Scientist: The target is a bacterial thioredoxin-dependent peroxiredoxin, an enzyme that reduces peroxides. Its sequence is: MLEAGVQAPDFELPDQDGNKVKLSDFKGKWVVLYFYPKDMTPGCTTEACNFQEALPAFQNMEAVVLGVSKDSVERHKKFAEKHNLQFRLLSDAEGNVCETYGVWQEKNMYGRKYMGINRSTFLIDPDGKIARVYPKVKVKTHHEEVMNDLQKLKEGGKA

The starting design is a 64-residue minibinder: EDFDDFSFEELYRIMLRAYRKAVASGEADPPPDGEFPSKEFYDYEEFEDFIDDFADVMLELYEQ

Backbone model:
Amino acid sequence: MLEAGVQAPDFELPDQDGNKVKLSDFKGKWVVLYFYPKDMTPGCTTEACNFQEALPAFQNMEAVVLGVSKDSVERHKKFAEKHNLQFRLLSDAEGNVCETYGVWQEKNMYGRKYMGINRSTFLIDPDGKIARVYPKVKVKTHHEEVMNDLQKLKEGGKA
Amino acid sequence: EDFDDFSFEELYRIMLRAYRKAVASGEADPPPDGEFPSKEFYDYEEFEDFIDDFADVMLELYEQ
């Protein structure tokens, strides 16, 4: 998994409307880039809805929220409509962004091994550098954790 | 496919069915004490994370 202090790798992925989105499009803003296992699953839905609830606060801090999974553009569209999600969901179904960020990891279900997305978040500063990494996200309070950390980073400058 | 519409009880039953099938086919390890976990064993938040992580695998096993 990528570490804080490095330049976040650029990418281009389609959002839920099929619009191509580059990470570099958001230079000058903070980016909350979060990776989650799968659309329309309980914890992923809670995480997305929590970020949606917090979205006005992130916007007031000049931050954007981007969610990434291996789900298709079409599944992202359904997910966003079902839960009224207004931030962009990016499809890595045909990409390698999860792999590049090191969040595509082996998982073990009672001895059965398979590859999946490790729930994680990267807080990226306006210069495109990774300022904070959340390598093992607990959904319940994660949006508050990121908001508080962002506020502290902005108050302390680039500490 | 829309696992976020299911109750905890429904998700537990889906998971249990998939796990039993995986054990029977030799794709998963049997439970250590011979008993499949009861619903009360799972913390709800941990169970949601499990479902998120294993949704595709459970669907694959359920359809067998």

Where does it sit?

Colleague: Its second helix lies against the target's Pro42, Cys44 and Arg119 and the stretch from Lys107 to Tyr114, while its acidic opening loop reaches the target's Met40 and Lys82. All structures and binding outcomes here are computed, with none confirmed by measurement.

Scientist: Should a binder with aspartate 4 to glutamate, leucine 11 to arginine and phenylalanine 54 to methionine bind worse than the start?

Colleague: Yes, it is predicted to bind worse. Glu4 keeps the aspartate's contacts, and Arg11 settles against the target's Pro42. But Met54 loses the ring's packing with the target's Lys107, Asn108 and Met109, and the binder's Phe3 loses its backbone hydrogen bond to target Met40. The three changes cannot be judged separately.

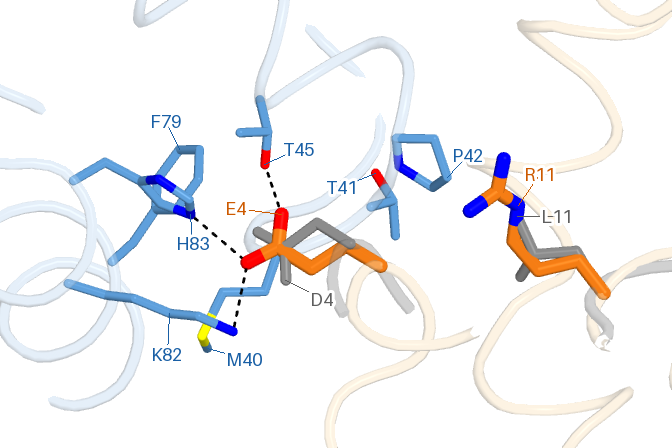
Aspartate 4 to glutamate and leucine 11 to arginine, with old side chains gray, new ones orange, and target residues including Met40, Pro42 and Lys82 blue. The close-ups each come from a single predicted structure, whose polar contacts are dashed; the text goes by what most predictions agree on, which may be fewer bonds.

Scientist: After tyrosine 19 to alanine, does binding go down?

Colleague: Yes, predicted binding goes down. Tyr19, in the first helix, rests against the target's Tyr110, which alanine hardly reaches. The binder's Phe50 also loses touch with Tyr110, so the ring probably supports a small aromatic cluster.

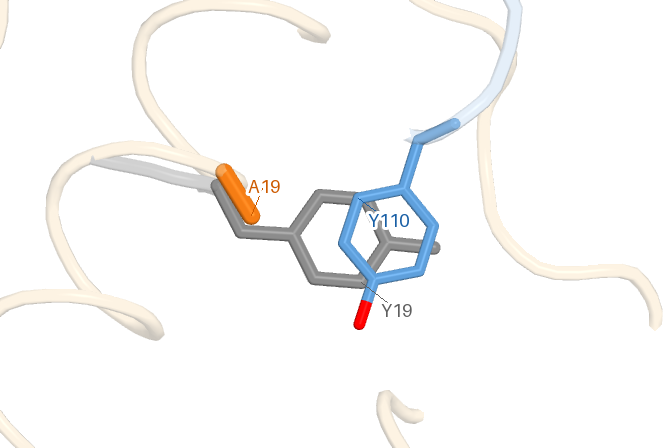
Tyrosine 19 to alanine, beside the target's Tyr110.

Scientist: What happens with glutamate 27 to threonine?

Colleague: Modelled binding decreases. This loop glutamate only grazes the target's Gly111 and Arg112, and threonine gains a hydrogen bond to Arg112. However, the binder's Phe54 loses its backbone hydrogen bond to target Tyr114, and its Val57 leaves target Met109. Removing a negative charge near arginine may also matter.

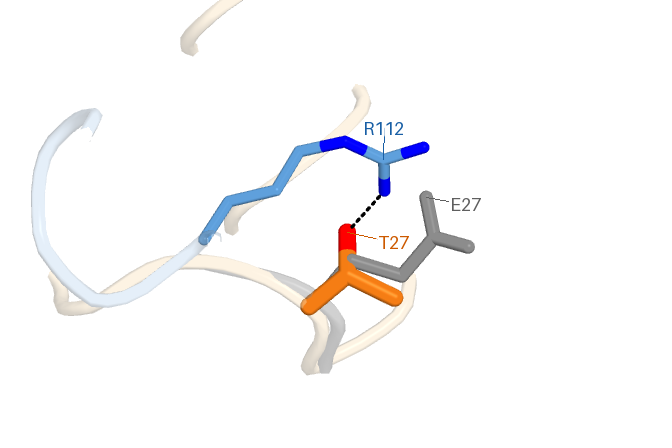
Glutamate 27 to threonine, beside the target's Arg112.

Scientist: Could aspartate 52 to methionine cost the binder some grip?

Colleague: Yes, the predicted grip loosens greatly. From the second helix, Asp52 hydrogen bonds to the target's Thr41 and the backbone of Gly43 and Cys44, and forms a salt bridge with Arg119. The variant has no reliable bound structure, but the likely reason is that methionine cannot replace a compact carboxylate in so polar a pocket.

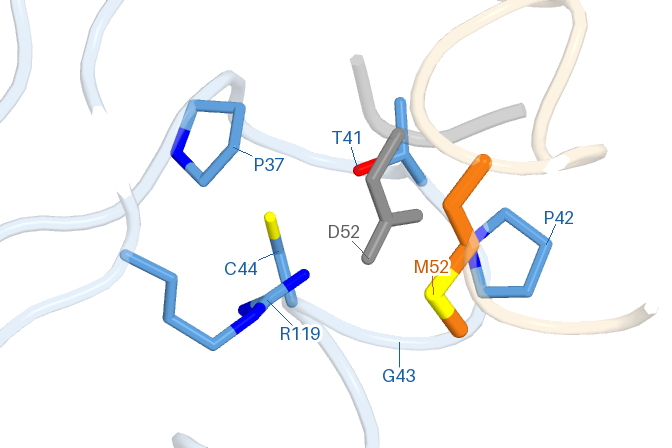
Aspartate 52 to methionine, overlaid on the earlier design's pose near the target's Thr41, Cys44 and Arg119.

Scientist: Is the variant with aspartate 4 to tyrosine, alanine 28 to isoleucine and aspartate 56 to glutamine worse at binding?

Colleague: Yes, far worse in the predictions, and its placement is uncertain. Originally, Asp4 pairs with the target's Lys82, Asp56 pairs with its Lys38, and Ala28 touches its Tyr110. Losing acids that face lysines is a plausible cause, though added bulk could contribute.

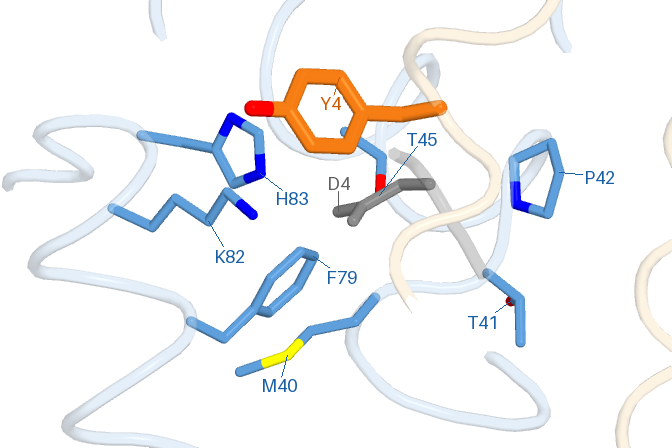
Aspartate 4 to tyrosine, among the target's Met40, Thr45, Lys82 and His83.

Scientist: Does aspartate 5 to tyrosine bind worse than the best design so far?

Colleague: Yes, it is expected to bind worse than the start, which still holds that place. The loop's salt bridge to the target's Lys82 becomes simple packing, suggesting that this lysine is better served by a charge than a ring.

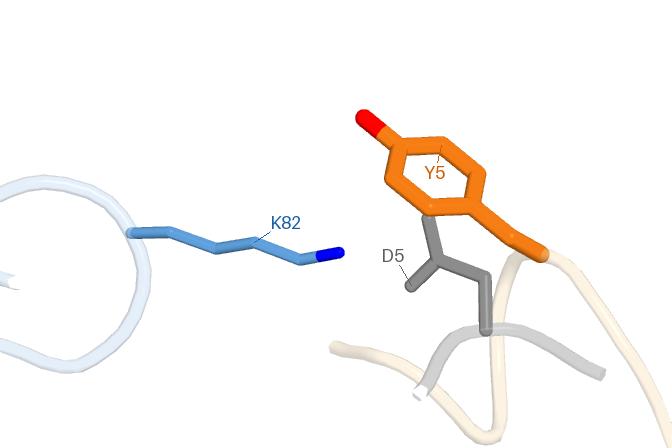
Aspartate 5 to tyrosine, beside the target's Lys82.

Scientist: Does binding fall after phenylalanine 54 to leucine?

Colleague: Yes, computed binding falls. Leucine still meets the target's Met109 and Tyr114, but loses Lys107, Asn108 and the backbone hydrogen bond to Tyr114. Like methionine earlier, it covers less of these strands, which seem to suit a broad aromatic face.

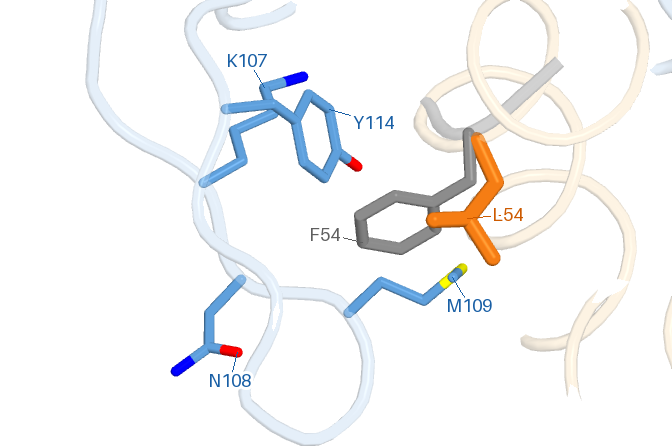
Phenylalanine 54 to leucine, with the target's Lys107, Asn108, Met109 and Tyr114.

Scientist: What does aspartate 53 to isoleucine do?

Colleague: Predicted binding decreases sharply. Asp53, in the second helix, forms a salt bridge with the target's Lys107 and a backbone hydrogen bond to its Tyr114. No trustworthy arrangement emerges with isoleucine, perhaps because a branched hydrocarbon leaves that lysine without its partner.

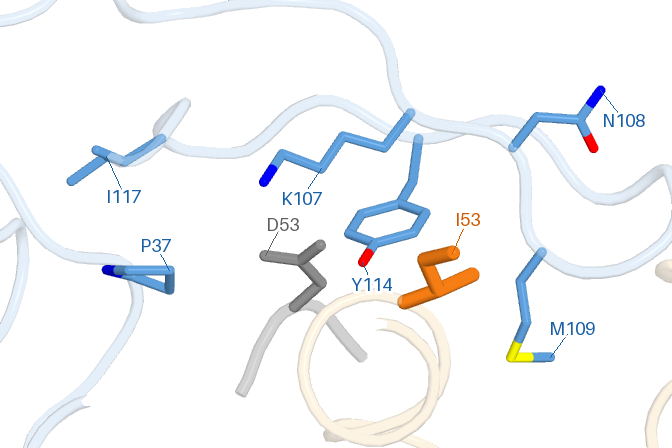
Aspartate 53 to isoleucine, overlaid on the earlier design's pose near the target's Lys107 and Tyr114.

Scientist: Could glutamate 1 to glutamine loosen the grip?

Colleague: No, the modelled grip stays about as before. This terminal residue loses its backbone hydrogen bond to the target's Arg75, while the binder's Glu27 gains contact with target Arg112. That bond appears dispensable, but the change is not kept.

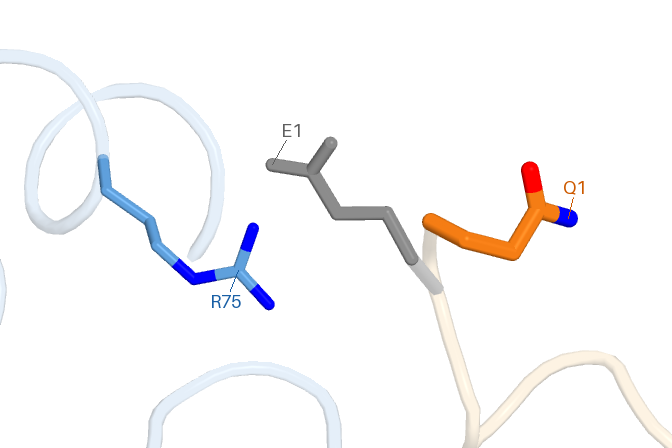
Glutamate 1 to glutamine, beside the target's Arg75.

Scientist: Is the variant with phenylalanine 3 to leucine, tyrosine 44 to glutamate and aspartate 49 to asparagine worse?

Colleague: No, it is predicted to be better, and becomes the best design so far, with all three changes carried forward. Leu3 keeps the backbone hydrogen bond to the target's Met40 and the packing against Thr41. Binder position 44 has no lasting target contact either way, and Asn49 gives up a salt bridge to target Arg119. These contacts do not explain the gain, and no single change can take the credit.

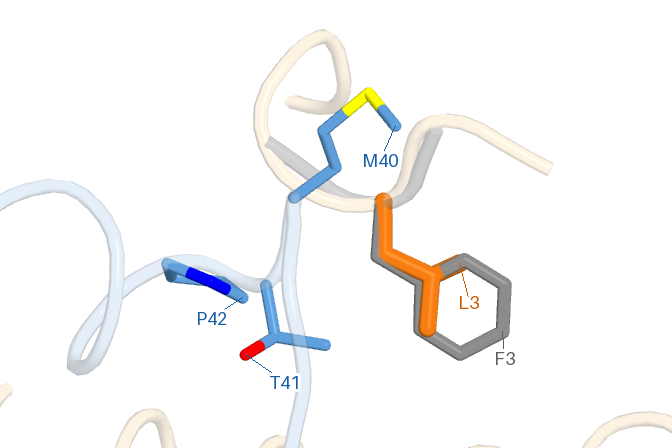
Phenylalanine 3 to leucine, with the target's Met40, Thr41 and Pro42.

Scientist: Should adding aspartate 29 to leucine, alanine 55 to phenylalanine and leucine 61 to isoleucine make that design bind worse?

Colleague: Yes, it is expected to bind far worse. Leu29 keeps the loop's backbone hydrogen bond to the target's Tyr110 and adds contact with Gly111, while helix positions 55 and 61 make little contact before or after. Despite some gains elsewhere, the binder's Asp4, Asp52 and Asp53 each lose some packing, so the combination may disturb how these acids sit.

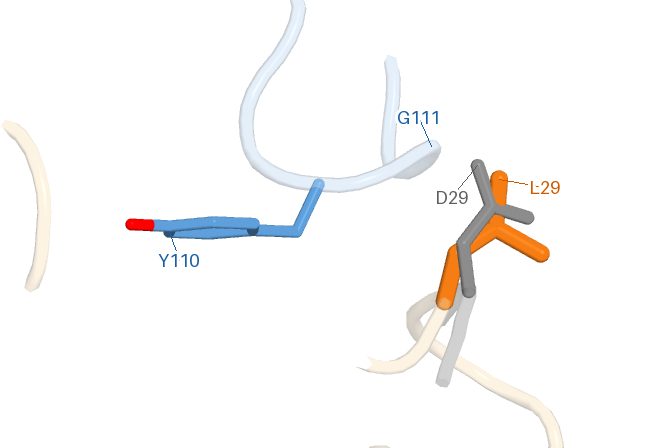
Aspartate 29 to leucine, with the target's Tyr110 and Gly111.

Scientist: With glutamate 45 to aspartate, glutamate 48 to tyrosine and valine 57 to phenylalanine, does binding drop?

Colleague: Yes, predicted binding drops steeply. Along the second helix, Glu45 lies against the target's Lys138 and Lys140, Glu48 against its Pro42, and Val57 against its Met109, Arg112 and Tyr114. The new rings might crowd that face, but without a dependable structure the cause stays open.

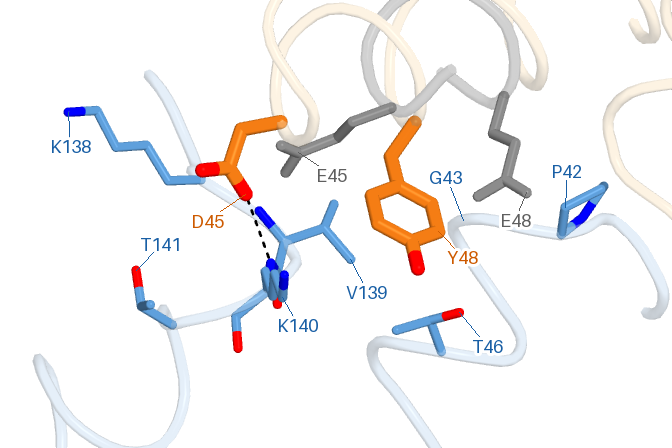
Glutamate 48 to tyrosine and glutamate 45 to aspartate, near the target's Pro42, Lys138 and Lys140.

Scientist: What happens with aspartate 2 to tyrosine, glutamate 48 to leucine and aspartate 52 to tyrosine?

Colleague: Computed binding decreases greatly, and the binder cannot be placed with confidence. The changes remove the acids facing the target's Lys82, Pro42 and Arg119, respectively. Given the methionine variant at position 52, losing Asp52 could be enough, though it is not isolated here.

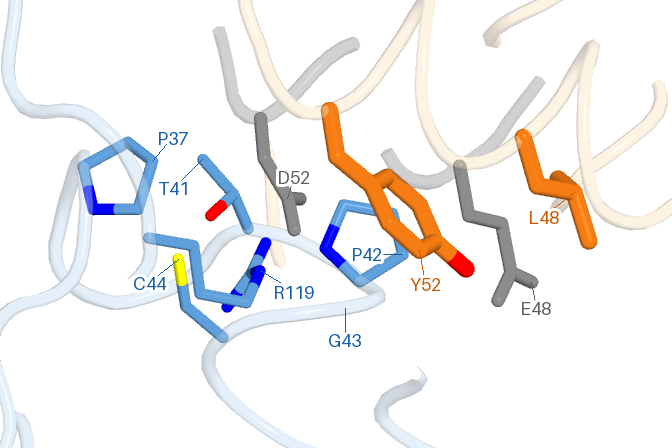
Aspartate 52 to tyrosine and glutamate 48 to leucine, overlaid on the earlier design's pose near the target's Pro42, Cys44 and Arg119.

Scientist: Could aspartate 2 to glutamate cost some grip?

Colleague: No, the predicted grip tightens, and the change is kept in the best design so far. Asp2 pairs with the target's Lys82, whereas Glu2 pairs with Arg75 and rests against Met40. The binder's Glu1 loses its hydrogen bond to Arg75. The longer side chain probably lets the charge reach a new partner while the binder's Asp4 and Asp5 still engage Lys82.

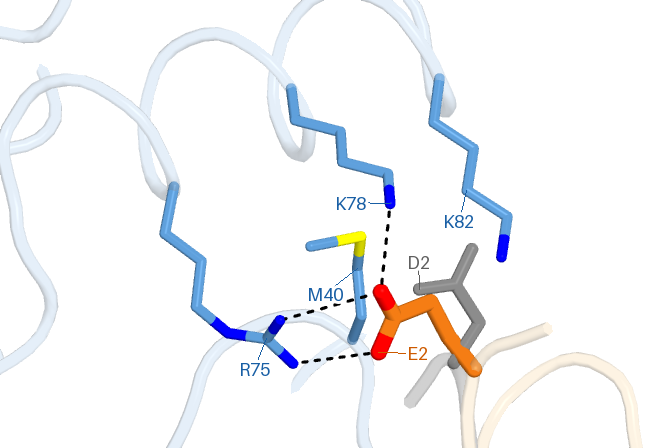
Aspartate 2 to glutamate, with the target's Met40, Arg75 and Lys82.

Scientist: Is the aspartate 4 to isoleucine variant worse at binding?

Colleague: Yes, far worse by prediction. Isoleucine keeps the backbone hydrogen bond to the target's Met40, but loses the hydrogen bonds to Thr45 and His83 and the salt bridge to Lys82. The binder's Leu3 also loses its hold on target Met40 and Thr41, suggesting that the carboxylate anchors this loop.

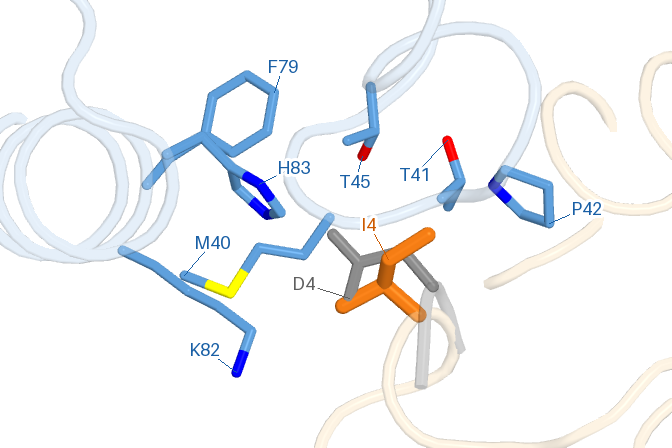
Aspartate 4 to isoleucine, among the target's Met40, Thr45, Lys82 and His83.

Scientist: Should alanine 28 to phenylalanine bind worse than the best design so far?

Colleague: No, predicted binding is about the same, so alanine stays. The ring extends this loop's contact from the target's Tyr110 to Met109 and Arg112 as well, yet the extra packing brings no clear benefit.

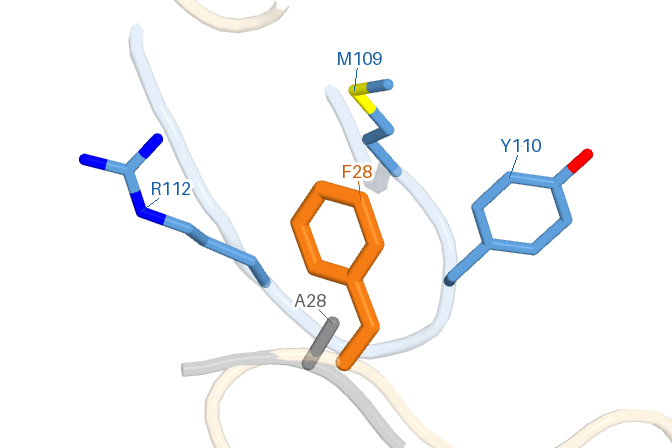
Alanine 28 to phenylalanine, with the target's Met109, Tyr110 and Arg112.

Scientist: Which design is best overall?

Colleague: The one combining aspartate 2 to glutamate, phenylalanine 3 to leucine, tyrosine 44 to glutamate and aspartate 49 to asparagine. It is predicted to bind far better than the start, with a confidently modelled interface. Its sequence is: EELDDFSFEELYRIMLRAYRKAVASGEADPPPDGEFPSKEFYDEEEFENFIDDFADVMLELYEQ

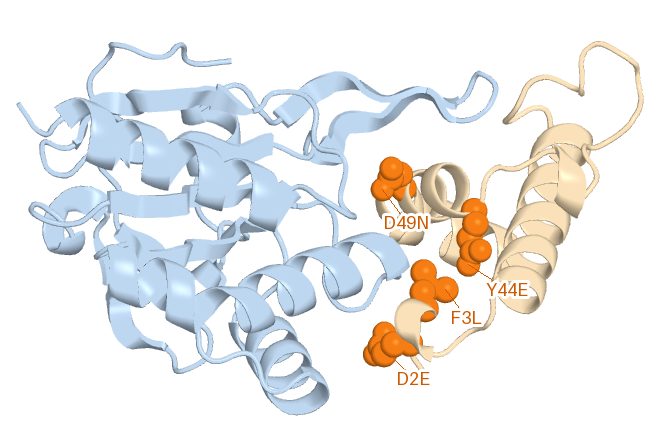
The whole final complex, with the target pale blue, the binder pale orange and side chains that differ from the start as orange spheres.

Scientist: What does this target want from a binder?

Colleague: The predictions favor well-placed acids: Asp52 in the target's pocket at Cys44 and Arg119, Asp53 facing its Lys107, and Asp4 among its Thr45, Lys82 and His83. They also favor Asp5 beside target Lys82, and the longer glutamate at position 2 reaching target Arg75. Around the target's Met109, Tyr110 and Tyr114, they favor the binder's aromatic Tyr19 and Phe54, with glutamate over threonine at position 27 near target Arg112.

Binder positions 1 and 28 tolerate the changes tried, and the salt bridge from position 49 appears unnecessary. The predictions argue against replacing the anchoring acids with hydrophobic side chains, shrinking the rings at 19 and 54, or assuming that more contact alone will help.